The target is a KilA-N domain protein from Bacteroides.

Target sequence: MAELRILDFNGTQVSFVVGGRTVLVCVSELSKSLTKAQQPSRWLATKQAKELIRQISQMKRIQVESLVNVRHGGVINGTWMYAEVAVAYAKWLSPEIGKNCSEGIKEVIGVKTSK

Starting nanobody, numbered sequentially along the chain: QVKLEESGGGSVQAGGSLRLSCAASGHTLRIGDMGWFRQVPGKEREGVARIRTSDGSTWYADSVRDRFTISQDNAKNTVYLQMNSLKLEDTAIYYCTLRIRFPFPPPLDVEVWGQGTQVTVSS

Co-folded model of the target and the binder:
């Protein structure tokens, strides 16, 4: 059973799903107030993003379809990315957004506990 | 974070009625299966009633069928449990739940739980 977590980064709320060893990030929430050139679809179309996703798929033995999922409508709408892919997209947006995404993933994993 | 908030619990004499409410709030995934579990201390929790919010279909445990009714108000993101003809064995902590399936490969089932509300039935 997975857990839904929502973290706040300076007023921007971002949803994470944590189940087993899987962390998914709703990256369309990261980019909600950003320009159209900064949306996930624009990054995903780049050669650099496609090559990175292929490498992550090979290295982690995770199919590409599990790394990026785009949903329209319903309660789980938006673009969801596996953690490493999400961090790469977030860094492409800016160093600050990249840092926030990385910190969020660490927090929701919770391996250090909430001490 | 998605938060489920139960209300309506309390004490009642056998044969009486109570109505539980569960409101979902926060950055919520608003469509999914909502329902109620209950737990008597020292026992495993058990499902009581569920409603699929998309089509309104319901499920009830045999022990509560025809006495309890689950319903929804999607505009308020709220689910209700009407409990009639209450029995001593209905005494428990009642938990609201929201279950959502993420259809990613592999599919992930996400479940959110409320804090629980005490229902006590006395003779």
């Amino acid at each position: 059973m997975a857990e839904l977590r929502i973290l706040d980064f300076n007023g921007t709320q971002v949803s994470f799903v944590v189940g087993g060893r899987t962390v998914l990030v709703c990256v369309s929430e990261l980019s909600k107030s950003l320009t159209k050139a900064q949306q996930p679809s624009r990054w995903l179309a780049t050669k650099q993003a496609k090559e990175l996703i292929r490498q992550i798929s090979q290295m982690k033995r995770i199919q590409v379809e599990s790394l990026v999922n785009v949903r329209h409508g319903g309660v789980i709408n938006g673009t969801w990315m596996y953690a490493e892919v999400a961090v790469a997209y977030a860094k492409w947006l800016s160093p600050e957004i990249g840092k926030n995404c990385s910190e969020g993933i660490k927090e929701v994993i919770g391996v250090k506990t909430s001490k | 974070q998605v938060k489920l908030e139960e209300s309506g619990g309390g004490s009642v004499q056998a044969g009486g009625s109570l109505r539980l409410s569960c409101a979902a709030s926060g950055h919520t995934l608003r469509i999914g299966d909502m329902g109620w579990f209950r737990q008597v201390p020292g026992k495993e929790r058990e499902g009581v009633a569920r409603i699929r919010t998309s089509d309104g279909s319901t499920w009830y445990a045999d022990s509560v069928r025809d006495r309890f009714t689950i319903s929804q108000d999607n505009a308020k993101n709220t689910v209700y449990l009407q409990m009639n003809s209450l029995k001593l064995e209905d005494t428990a902590i009642y938990y609201c739940t929201l279950r959502i399936r993420f259809p990613f490969p592999p599919p992930l089932d996400v479940e959110v739980w409320g804090q629980g509300t005490q229902v006590t039935v006395s003779s």

Nothing here is measured in a lab: the structures and the effect of each change are all computed predictions.

## Candidate 1: D33S and R99I

With D33S in CDR1 and R99I in CDR3, the nanobody ranks higher than the start and becomes the current lead. Position 33 makes no lasting target contact either way. Arg99 only grazes the target's Met1, whereas Ile99 rests against it, a reasonable hydrophobic pairing. The pose also shifts, with binder Gln1 replacing His27 beside target Ile6 and Glu29, so neither change can be credited alone.

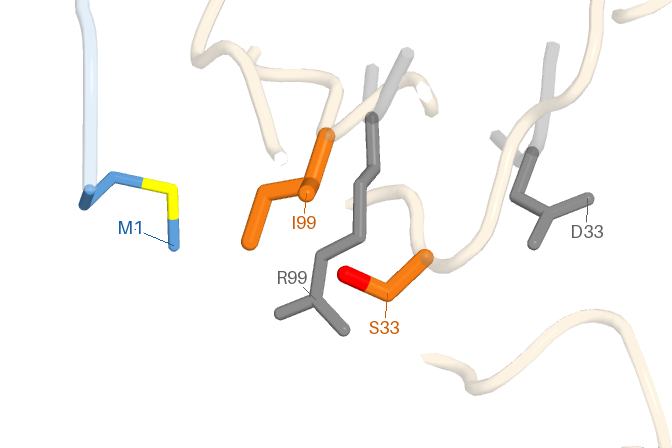
R99I and D33S with target Met1, showing old side chains in gray, new ones in orange and target residues in blue. In every panel, a dashed line is a polar contact in that particular model; the discussion ignores those that don't recur across predictions.

## Candidate 2: L29I

L29I, in CDR1, ranks far lower than the current lead. Leu29 lies against the target's Val75, but with isoleucine the complex cannot be placed reliably. Both are equally sized hydrophobic residues, so the likely problem is shape: isoleucine branches closer to the backbone.

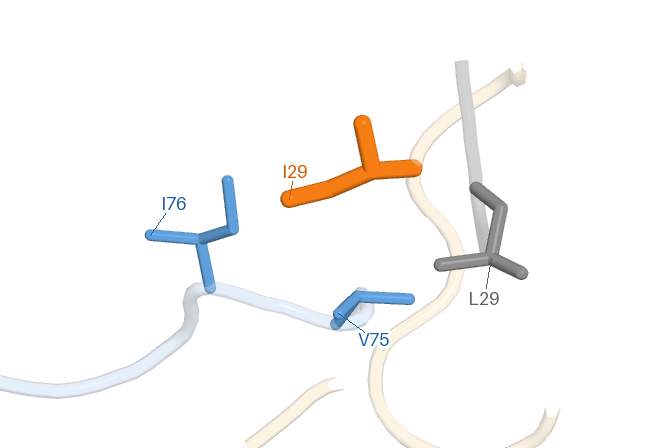
L29I, overlaid on the earlier design's pose, with target Val75 and Ile76.

## Candidate 3: D109N

D109N, in CDR3, leaves the ranking essentially unchanged and is not kept. Asn109 retains the backbone-to-backbone hydrogen bond that Asp109 makes with target Ala2 and adds contact with Met1. The negative charge appears dispensable here.

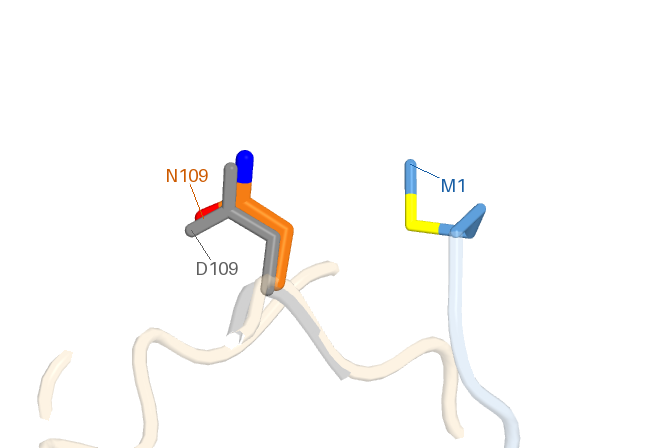
D109N with target Met1.

## Candidate 4: F104Y

Making F104Y in CDR3 gives a candidate predicted to bind far more weakly. Phe104 sits against the target's Leu24, Asn69 and Trp80, while the tyrosine version has no dependable pose. The added hydroxyl may be awkward to accommodate in this largely hydrophobic patch.

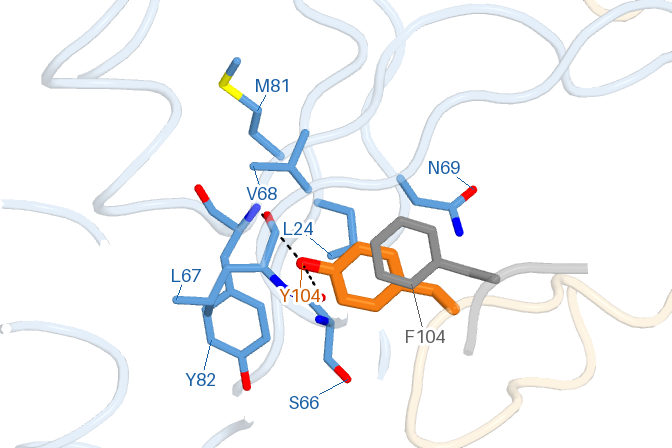
F104Y with target residues including Leu24, Ser66 and Asn69.

## Candidate 5: F104V and L108N

Together, F104V and L108N rank far lower, and the binding mode becomes uncertain. Valine probably cannot span the surface that Phe104 covers, and asparagine puts a polar group where Leu108 brushes target Val17 and Leu24. Either loss of hydrophobic surface could be responsible.

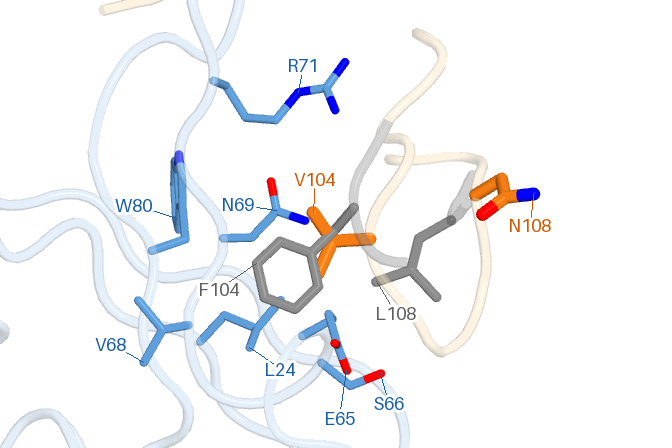
F104V and L108N with target residues including Leu24, Asn69 and Trp80.

## Candidate 6: I99V and L108F

The CDR3 pair I99V and L108F ranks about level with the current lead, which stays. Val99 still reaches target Met1, and Phe108 settles against Ala2, Val17 and Leu24, more fully engaged than leucine. Meanwhile, binder Gln1 loses its contacts with target Ile6, Gln13 and Glu29, so gains and losses may cancel.

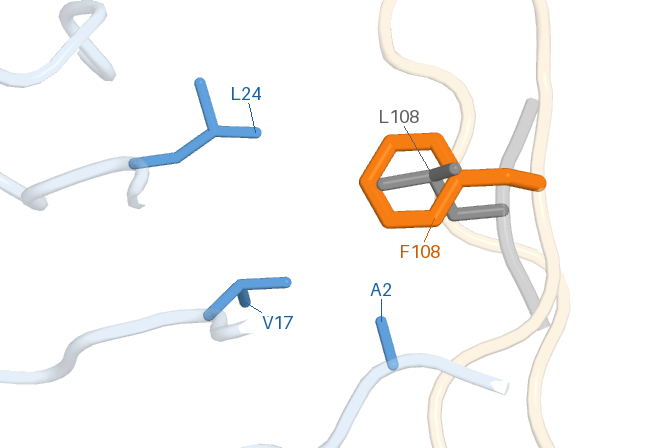
L108F with target Ala2, Val17 and Leu24.

## Candidate 7: V110I

V110I, in CDR3, is predicted to bind more weakly. Val110 nestles against Ala2, Glu3 and Leu4 in the target's first strand, and the isoleucine version yields no trustworthy pose. A penalty for a single extra carbon suggests there is little spare room.

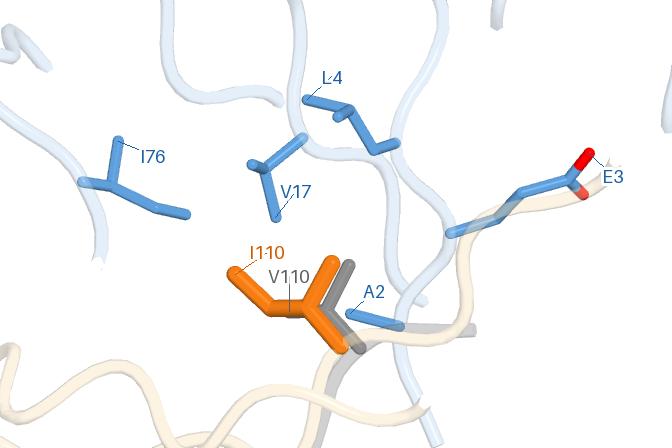
V110I with target Ala2, Glu3, Leu4, Val17 and Ile76.

## Candidate 8: D109G

With D109G, the candidate ranks far lower. Asp109 bonds to target Ala2 through its backbone, which glycine could do in principle, yet no convincing complex emerges. Since asparagine is tolerated, glycine's flexibility is a likelier cause than the lost charge.

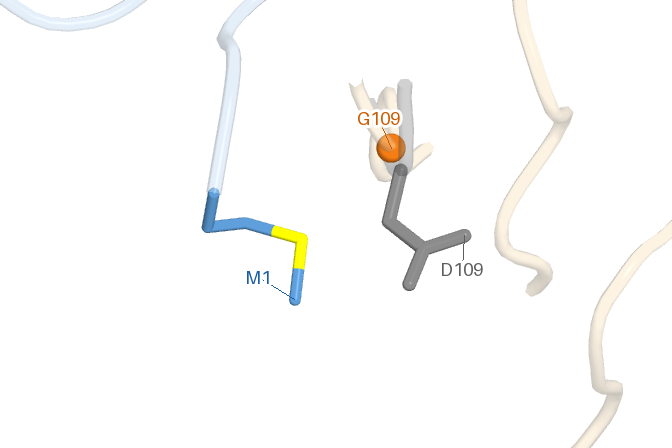
D109G with target Met1.

## Candidate 9: V110Q

V110Q is predicted to bind much more weakly, and its placement on the target is unresolved. Glutamine is longer and more polar than valine, which probably makes it a poor match for the close fit against target Ala2, Glu3 and Leu4.

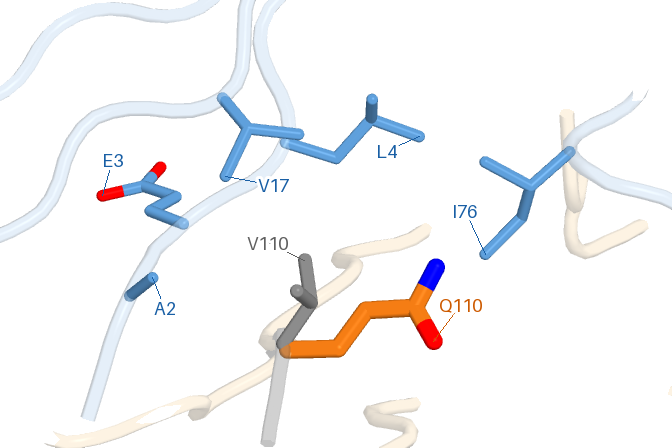
V110Q, overlaid on the earlier design's pose, with target Ala2, Glu3, Leu4, Val17 and Ile76.

## Candidate 10: E111R

E111R, in CDR3, ranks far higher and becomes the current lead. Like Glu111, Arg111 touches target Met1 and forms backbone hydrogen bonds with Ala2 and Leu4. The new contacts are nearby: binder Val110 reaches target Val17, and binder Trp113 hydrogen-bonds to target Glu3. Replacing a negative charge with a positive one near Glu3 plausibly helps, although no direct salt bridge appears.

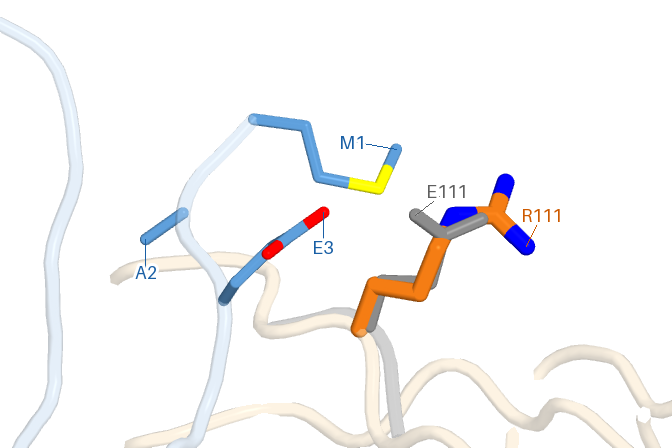
E111R with target Met1, Ala2 and Glu3.

## Candidate 11: T28G

T28G, in CDR1, makes no real difference to the ranking, so the current lead stands. Thr28 has a backbone hydrogen bond with target Val75, while Gly28 merely skims Gly74. Binder Gln1 also loses contact with target Gln13 and Glu29. These interactions seem to contribute little.

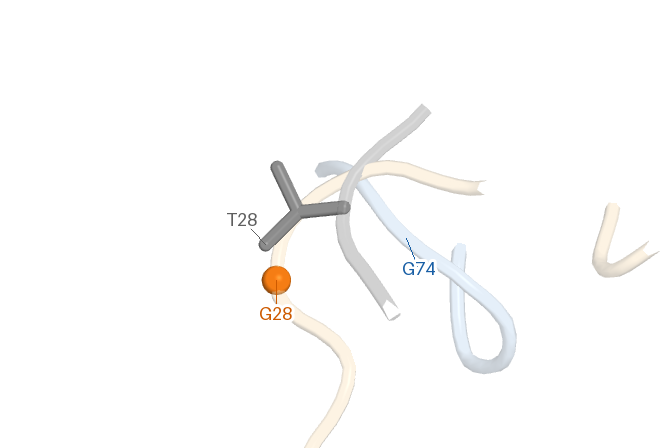
T28G with target Gly74.

## Candidate 12: V110R

Introducing V110R makes the candidate rank far lower, with no reliable binding mode. In the current lead, Val110 fits among target Ala2, Glu3, Leu4 and Val17. Arginine is presumably too long and polar for that space, even though it is favored one position along.

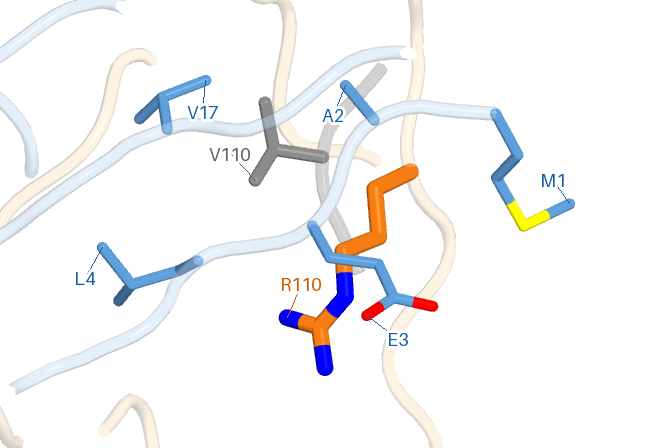
V110R with target Met1, Ala2, Glu3, Leu4 and Val17.

## Candidate 13: F104Y and P105A

Combining F104Y with P105A gives weaker predicted binding than the current lead. This time Tyr104 keeps phenylalanine's contacts and adds hydrogen bonds to the backbone of target Ser66 and Trp80. Ala105 retains proline's backbone bond to Ser66 but loses contact with Glu65, and binder Thr28 loses its bond to target Val75. The new bonds may not repay the cost of burying a hydroxyl, though the two changes cannot be separated here.

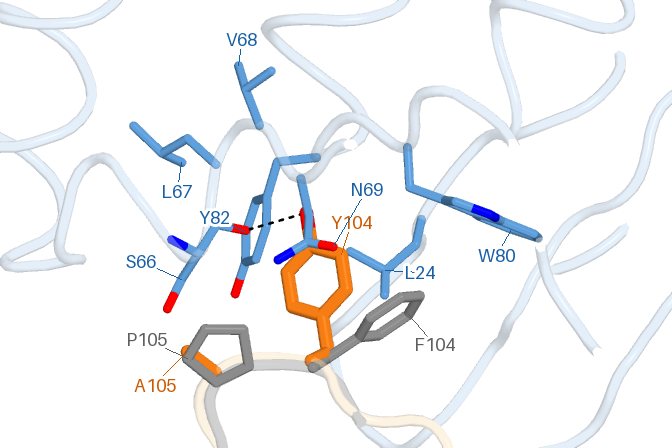
F104Y and P105A with target residues including Leu24, Ser66, Asn69 and Trp80.

## Candidate 14: R111S

R111S ranks lower than the current lead. Ser111 preserves the backbone pairing with target Ala2 and Leu4 and adds a hydrogen bond to Ala2's backbone. However, it no longer reaches Met1, and the bond between binder Trp113 and target Glu3 disappears. Arginine's advantage over both serine and glutamate suggests that its positive charge matters, perhaps along with its length.

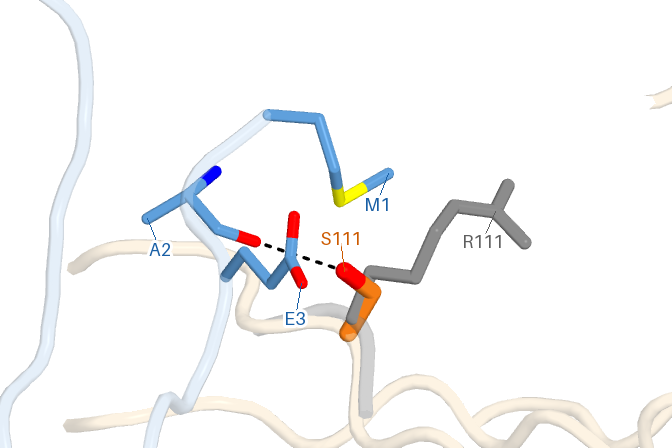
R111S with target Met1, Ala2 and Glu3.

## Candidate 15: P105K

P105K, in CDR3, is predicted to bind more tightly, making it the current lead. Lys105 keeps proline's contact with target Glu65 and its backbone bond to Ser66. Binder Phe104 gains contact with target Val17 and Ile76, while Phe102 leaves Trp80. Lysine may complement the acidic Glu65, or removing proline may let the loop settle differently.

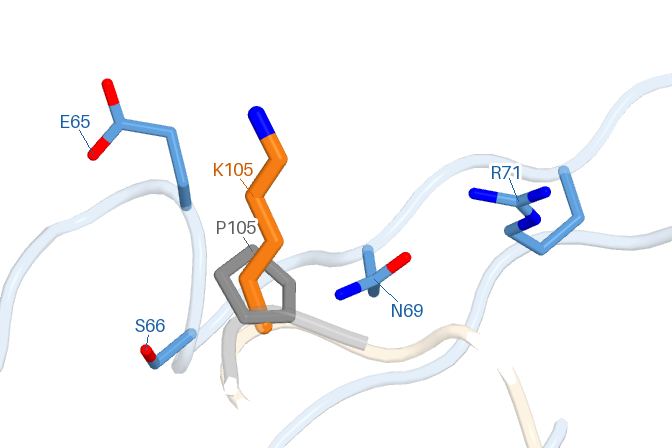
P105K with target Glu65, Ser66, Asn69 and Arg71.

## Candidate 16: T28G and G32L

The CDR1 changes T28G and G32L rank higher together, and this candidate becomes the current lead. Neither position holds a stable target contact before or after. Instead, binder His27 takes over from Gln1 in a backbone bond with target Val75, and binder Val2 moves from Val75 to Ile76. The effect looks indirect, perhaps through loop shape. T28G alone was neutral on an earlier lead, which hints at G32L without isolating it.

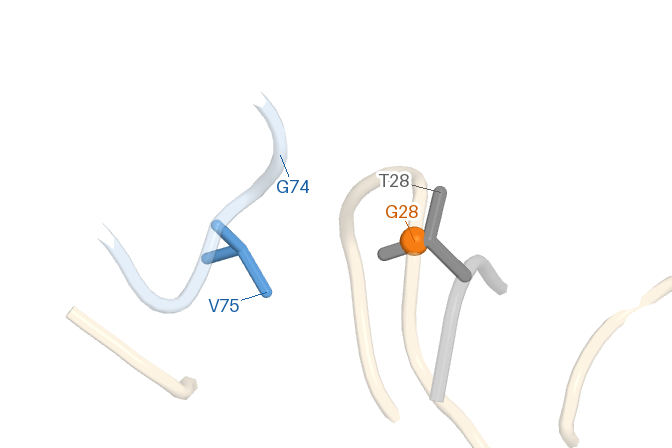
T28G with target Gly74 and Val75.

## Candidate 17: F104H

For F104H, predicted binding is far weaker, and the current lead stays. His104 still meets target Leu24 and hydrogen-bonds to Ser66's backbone, but it loses phenylalanine's contacts with Asn69, Arg71 and Trp80. Binder Lys105 also loses a backbone bond to target Asn69, and Leu29 separates from Ile76. A smaller, more polar ring seems a poor substitute on this patch.

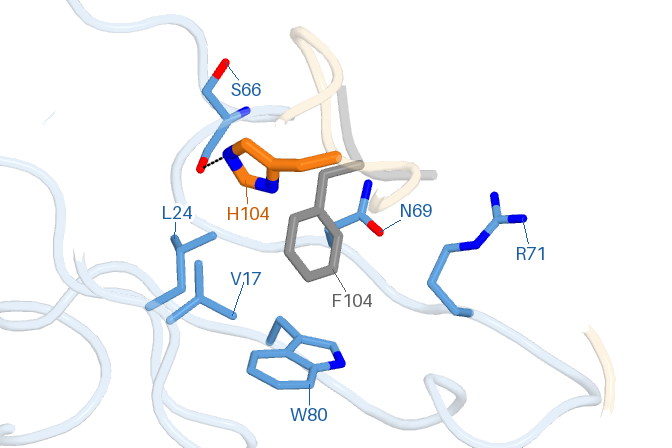
F104H with target residues including Leu24, Ser66, Asn69, Arg71 and Trp80.

## The final design and what the target wants

The best design overall is candidate 16, which carries T28G, G32L, D33S, R99I, P105K and E111R. It ranks far higher than the start, and its interface is predicted with confidence.

Final sequence: QVKLEESGGGSVQAGGSLRLSCAASGHGLRILSMGWFRQVPGKEREGVARIRTSDGSTWYADSVRDRFTISQDNAKNTVYLQMNSLKLEDTAIYYCTLIIRFPFKPPLDVRVWGQGTQVTVSS

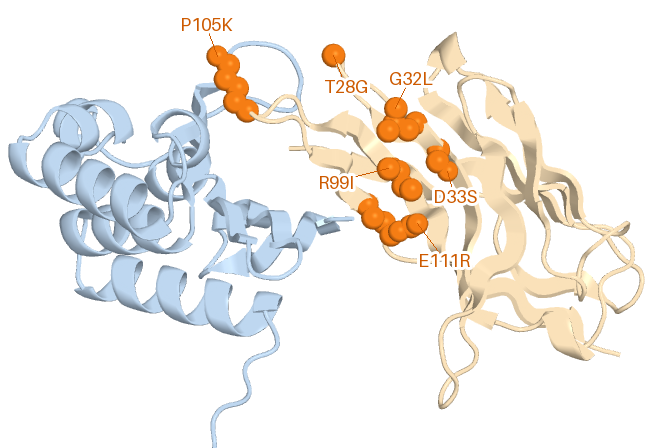
The final complex, with the target in pale blue, the binder in pale orange and side chains that differ from the start as orange spheres.

The predictions favor a CDR3 that pairs with the target's first strand, with binder positions 109 and 111 making backbone bonds to Ala2 and Leu4. Position 109 accepts aspartate or asparagine. Position 110 prefers the compact, hydrophobic valine, and 111 does best with arginine, near the target's Met1 and Glu3.

The other apparent anchor is binder Phe104, whose nonpolar ring lies against target Leu24, Asn69, Arg71 and Trp80. Lysine is favored next to it at 105, near target Glu65. In CDR1, Leu29 suits the target's Val75 and Ile76. Binder positions 99 and 108 look more forgiving of hydrophobic swaps, though these were only tested in combination.

The predictions argue against glycine at 109, larger or polar side chains at 110, glutamate or serine at 111, isoleucine at 29, and tyrosine or histidine at 104, even when a replacement adds hydrogen bonds.